The target was an aspartate aminotransferase family protein from Pseudomonadota, possibly a single domain of it, and the binder was a 123-residue nanobody.

Target sequence: MEVYQEEGLFQRASELAPILESELQTIKGSQYVIDIRNFGMLGAIELEPIEGKPTARALSVFRECYSRGVLVRTTGDTVALCPPLIASEEQVKTAVQTLKESIAAID

Starting nanobody: QVQLVESGGGLAKPGGSLRLSCVATGTSLREILAGWYRQAPGKDRELVAEIQPDGNTNYADSVKGRFTISRDDAKNAVYLQMSDLKSEDTAVYYCNIFARPLGGPRGRPDDYWGQGTRVTVSS

Modelled complex:
Amino acid sequence: MEVYQEEGLFQRASELAPILESELQTIKGSQYVIDIRNFGMLGAIELEPIEGKPTARALSVFRECYSRGVLVRTTGDTVALCPPLIASEEQVKTAVQTLKESIAAID
Amino acid sequence: QVQLVESGGGLAKPGGSLRLSCVATGTSLREILAGWYRQAPGKDRELVAEIQPDGNTNYADSVKGRFTISRDDAKNAVYLQMSDLKSEDTAVYYCNIFARPLGGPRGRPDDYWGQGTRVTVSS
């Protein structure tokens, strides 16, 4: 039984990672966004820091995502999203769209 | 109703240590963002440290390597271990929790703050 699950997870990753990458690129041009990176199922958005208040902008995005049902991780002013391998294509798209909307909603 | 009780503040000498505690009631720490902020006289409140639901932590540059945030979900508590204290650390320290209250309507989470505990570092 484990053999077919392992093969399915490898195939899921190869199918989902390009979708994650494509969706993350839709965030390009959003306010405060200065870089977009991805590696496998990890996506990261670097935000322009508020002068004198490092981390504050990323934390604002975290709070907005959390309020909308999406958990991200922040380090400094970088926001990271890592969807699970069992996520559907639609769930990956929704998570990234929620992140995009959250970035637009902060001050 | 969410309530936060801070303790552990006081007077310390430079190089000393203090441990701040924040005990929460009316919510569960398992789903929340929690942290410590501080406000020195004449300055804006600033983030000191935070701990996210997955255990990830962030620190202000000025306290990295000297302060450690942690939590104990069984006690519903958040801690700030402060070491190598400096006069610049003098401030009122506030516990913050971003959470949904227990027993309340399922809605948007909100920020809750303690009343603060004063830390004074002087030679």

The target site comprised helical residues L59, F62, R63, Y66 and S67, strand residues R73, T74 and T75, and loop residues T55, G69, L71, V72 and G76. Numbering is sequential along each chain, with no antibody scheme. All structures and changes in binding here were computed, not measured. Mutations are always in the binder, and each mutant was compared with the working design, the best so far.

## Mutant 1

With L33Y in CDR1 and F98N in CDR3, predicted affinity for the target decreased. The mutations traded a leucine for a bulkier aromatic and a phenylalanine for a small amide. Neither the starting design nor the mutant had a reliable pose, so contacts could not explain the result.

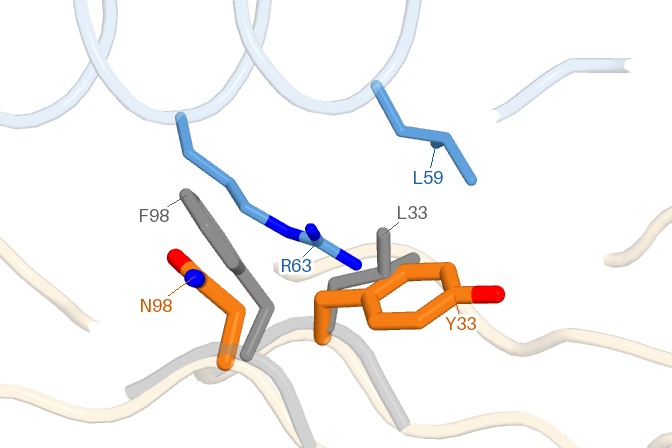
L33Y and F98N near target L59 and R63, with old side chains gray, new ones orange and target residues blue. Dashes in these pictures mark polar contacts in a single prediction; the discussion ignores those that don't recur across predictions.

## Mutant 2

The binder was modified through L33R and N96S, and its predicted affinity fell. CDR1 exchanged a hydrophobic side chain for a charged one, and a polar CDR3 residue shrank. Placement remained uncertain, leaving the cause open.

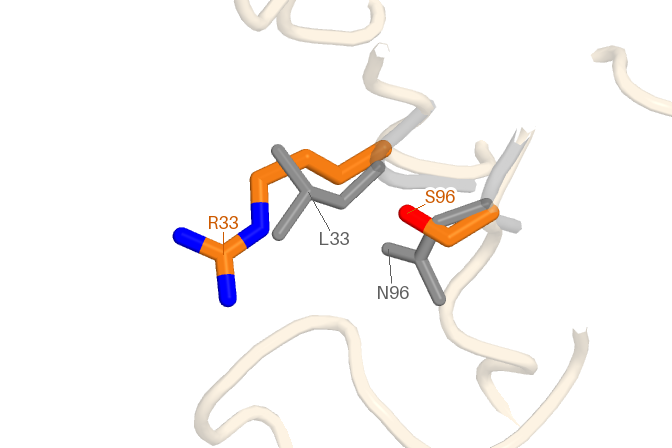
L33R and N96S, with no target residue close enough to draw.

## Mutant 3

For E31I in CDR1 and R106P in CDR3, predicted binding moved upward. The binder now adopted a credible pose, although neither new residue consistently touched the target. Removing charges or stiffening CDR3 with proline may have helped indirectly. Both mutations entered the working design.

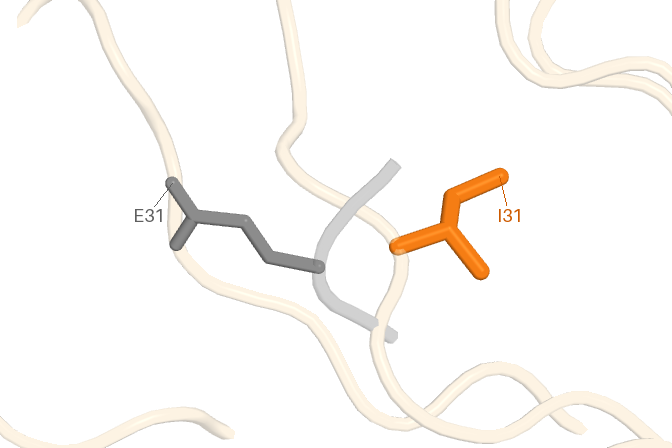
E31I, with no target residue close enough to draw.

## Mutant 4

The Q52F, G107R mutant was predicted to bind more loosely than the working design. In CDR2, Q52 had rested against target F62 and hydrogen-bonded to T74, including its backbone. Phenylalanine kept the packing but could not make those bonds. Binder N56 and N58 also lost their bonds to the target backbone, and L33 left target L59. CDR3 position 107 made no lasting contact before or after.

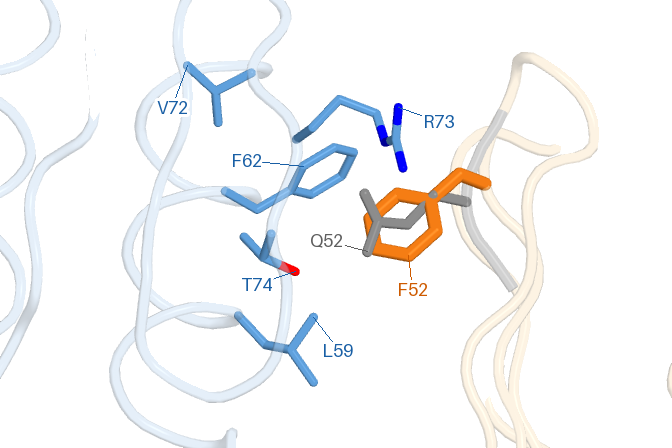
Q52F beside target L59, F62, R73 and T74.

## Mutant 5

For R30Y and Q52F, the prediction was greatly weakened binding. R30, in CDR1, had only grazed target Y66, while position 52 again gave up the amide that bonded to T74. No reliable pose remained, and neither mutation could be singled out.

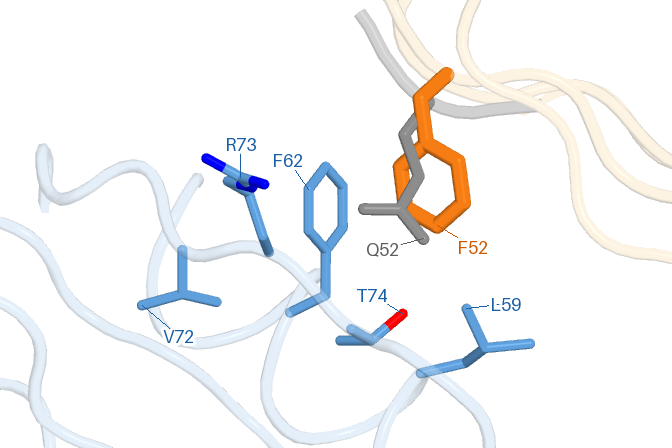
Q52F beside target F62, V72 and T74.

## Mutant 6

With N56Q and R108Y, expected affinity decreased sharply. In CDR2, N56 had lain against target R73 and bonded to the T74 backbone, while R108 in CDR3 had bonded to target S67. The mutant could not be placed with confidence. Glutamine kept the amide, so its extra length may have mattered, though R108Y could also have been responsible.

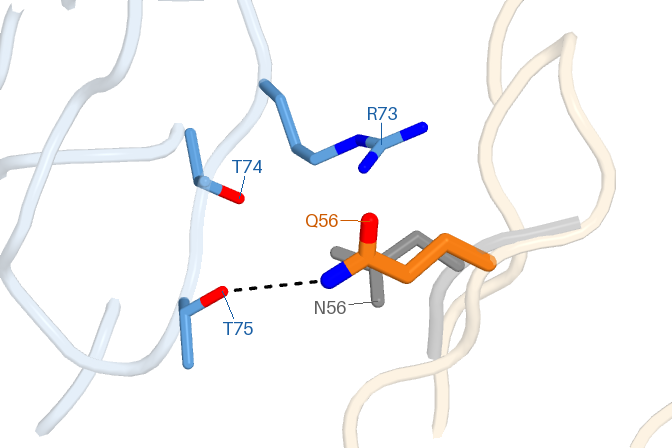
N56Q beside target R73, T74 and T75.

## Mutant 7

The binder received N56L and P109R, and its predicted affinity fell steeply. Leucine had no polar group for the bond to target T74, and a long, charged residue replaced the CDR3 proline that had packed against target Y66. The pose became uncertain.

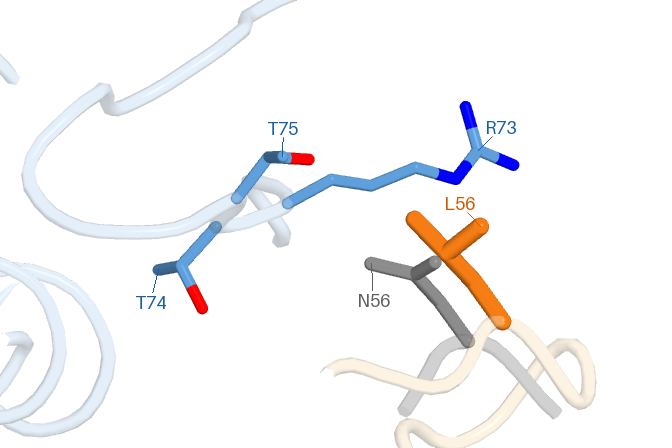
N56L beside target R73, T74 and T75.

## Mutant 8

For L33A and R100N, computed binding moved far downward. L33 had covered target L59 and F62, whereas R100 in CDR3 had merely brushed Y66. Alanine plausibly left that hydrophobic patch underfilled, but no dependable pose remained to show it.

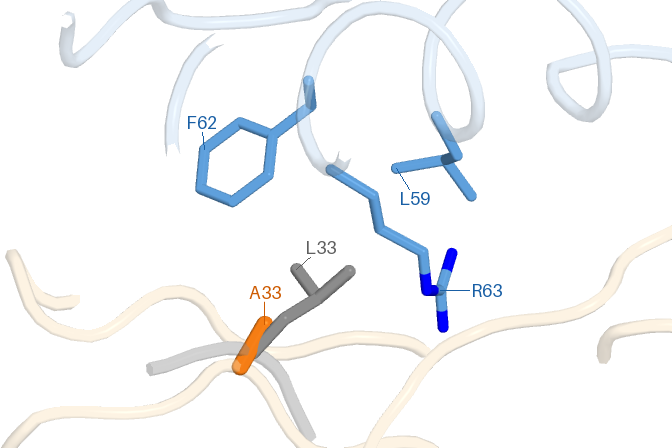
L33A near target L59, F62 and R63, overlaid on the earlier pose.

## Mutant 9

The R108D, P109S mutant was predicted to bind much more tightly than the working design. D108 gave up the arginine's bond to target S67 and made no lasting contact, while S109 still lay against Y66. The gains came elsewhere in CDR3: R100 now packed against and hydrogen-bonded to target Y66, and P106 also met that ring. The pair may have let the loop settle around the tyrosine, and both were carried forward.

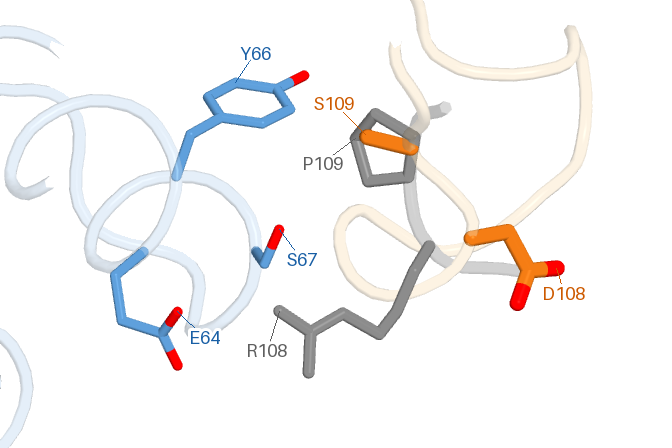
R108D and P109S near target E64, Y66 and S67.

## Mutant 10

For G107S and D111G, both in CDR3, the prediction was greatly weakened binding. In the working design, G107 now made a backbone-to-backbone hydrogen bond with target S67, and D111 formed a salt bridge with target R63. The mutations removed that acid and may have restricted the backbone at 107. No convincing pose survived.

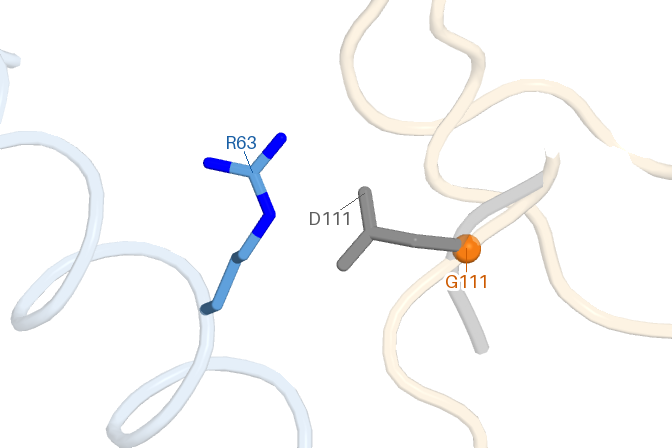
D111G near target R63, overlaid on the earlier pose.

## Mutant 11

With G107S and S109R, expected affinity decreased sharply. The pose was unreliable even with D111 intact. Serine may have disfavored the backbone shape that reached target S67, or arginine may have crowded Y66, where the small S109 had fitted.

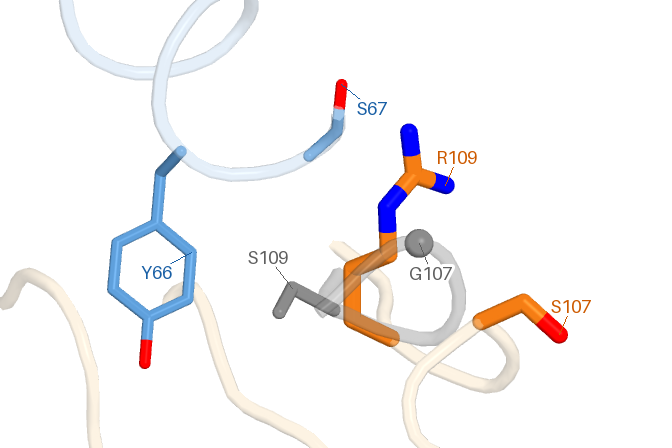
G107S and S109R beside target Y66 and S67.

## Mutant 12

The binder was changed through N56R and G107R, and its predicted affinity fell steeply. R56 introduced a positive charge where asparagine had touched target R73, and R107 replaced the glycine bonded to S67. Repulsion and crowding were both plausible, but the pose was too uncertain to tell.

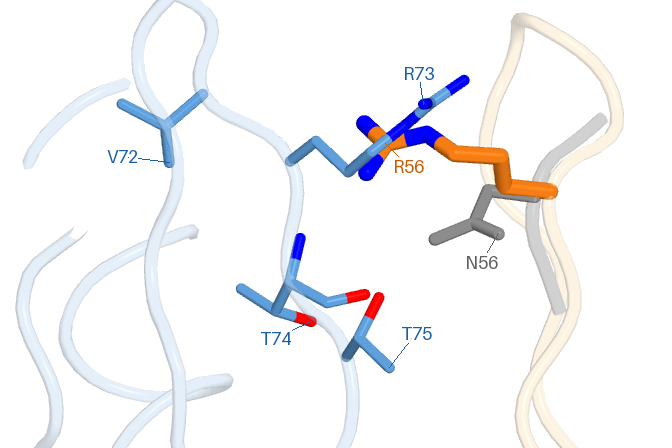
N56R near target R73 and T74, overlaid on the earlier pose.

## Mutant 13

For I32P and S109Q, computed binding moved far downward. In CDR1, proline touched target F62 and Y66 just as isoleucine had, and Q109 kept Y66 while adding a hydrogen bond to S67. However, binder P53 left F62, and R100 lost its hold on Y66. The local gain apparently did not offset these losses nearby.

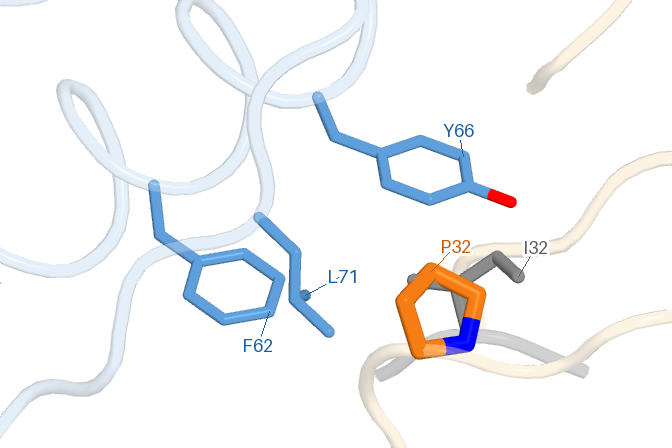
I32P beside target F62, Y66 and L71.

## Mutant 14

The P53A, N56V mutant was predicted to bind much more loosely than the working design. P53, in CDR2, had nestled against target F62 and L71, and N56 had engaged R73 and T74. Neither replacement kept a lasting contact. Binder Q52 also lost its packing and N58 its bond to the target G76 backbone, suggesting that these CDR2 contacts depended on one another.

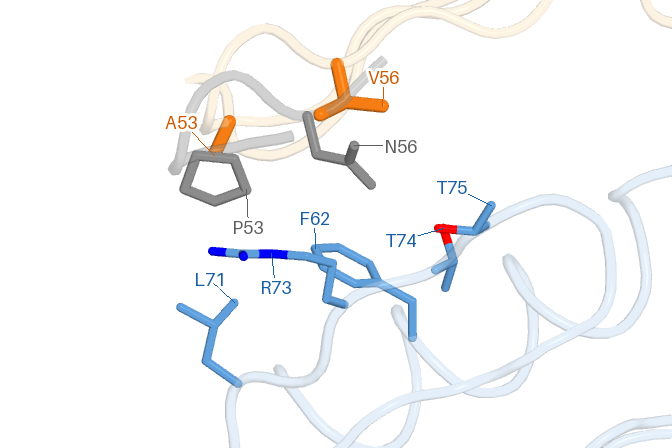
P53A and N56V near target F62, L71, R73 and T74.

## Mutant 15

For N56K and F98P, the prediction was greatly weakened binding. Lysine brought a positive charge toward target R73, while proline removed the aromatic ring that had packed against target R63 and Y66. Either might explain why no trustworthy pose remained.

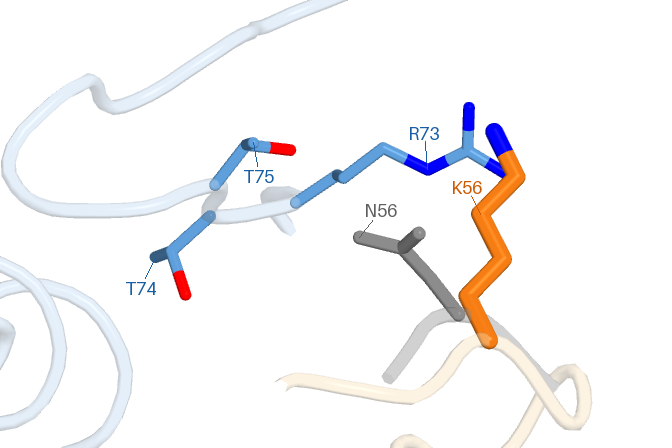
N56K near target R73, T74 and T75, overlaid on the earlier pose.

## Mutant 16

With Q52F and P53M, expected affinity decreased sharply, and the pose became uncertain. Both original residues had touched target F62. Larger hydrophobic side chains might seem suited to that ring, but these sacrificed the glutamine's bonds to T74 and the proline's rigidity.

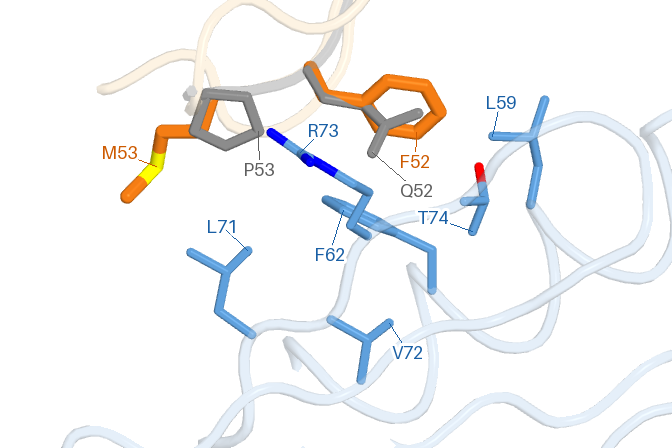
Q52F and P53M near target F62, L71 and T74, overlaid on the earlier pose.

## Mutant 17

The binder received Q52T and N56E, and its predicted affinity fell. E56 formed a salt bridge with target R73 but lacked the asparagine's bond to the T74 backbone. The shorter T52 made no lasting contact, and binder N58 lost its bonds to the T74 and G76 backbone. The new charge pair apparently could not replace this network.

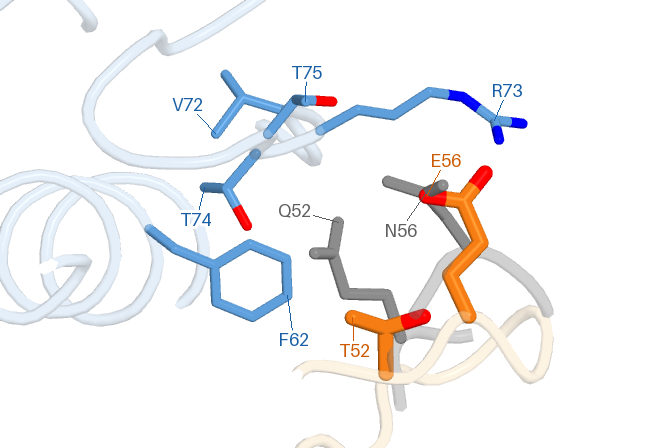
Q52T and N56E near target F62, R73 and T74.

## The resulting design

Mutant 9 was the best overall, carrying E31I, R106P, R108D and P109S. It was predicted to bind far better than the start, with moderate confidence in its interface.

Final sequence: QVQLVESGGGLAKPGGSLRLSCVATGTSLRIILAGWYRQAPGKDRELVAEIQPDGNTNYADSVKGRFTISRDDAKNAVYLQMSDLKSEDTAVYYCNIFARPLGGPPGDSDDYWGQGTRVTVSS

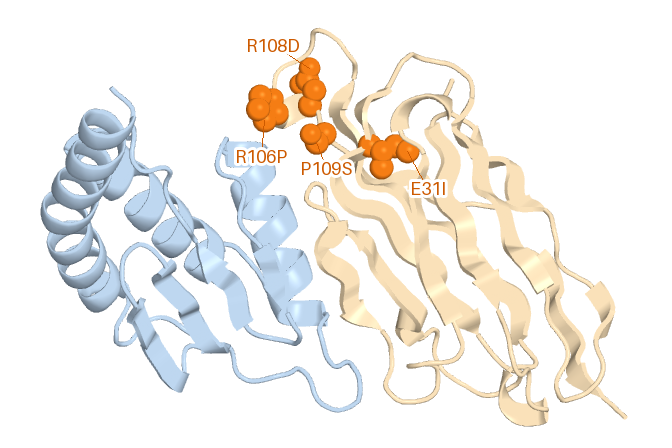
The final complex, with the target pale blue, the binder pale orange and side chains that differ from the start as orange spheres.

## What the target wanted

Because mutations always came in pairs, individual preferences remained inferences. The predictions favored hydrophobic cover for target L59, F62 and L71, supplied by binder I32, L33 and P53. Along the target strand they favored the amides of Q52, N56 and N58, which bonded to T74 and, through N58, to G76. Binder D54 paired with target R73.

On the helix, the predictions favored surrounding target Y66 with binder I32, aromatic F98, hydrogen-bonding R100, compact P106 and small S109. Target R63 was met by the acid D111, polar N96 and F98, and target S67 by the backbone of G107.

The models disfavored combinations that replaced Q52 or N56, shrank L33, removed the F98 ring or the D111 charge, gave position 107 a side chain, or put a long residue at 109. A new hydrogen bond or salt bridge was not enough when neighboring contacts were lost.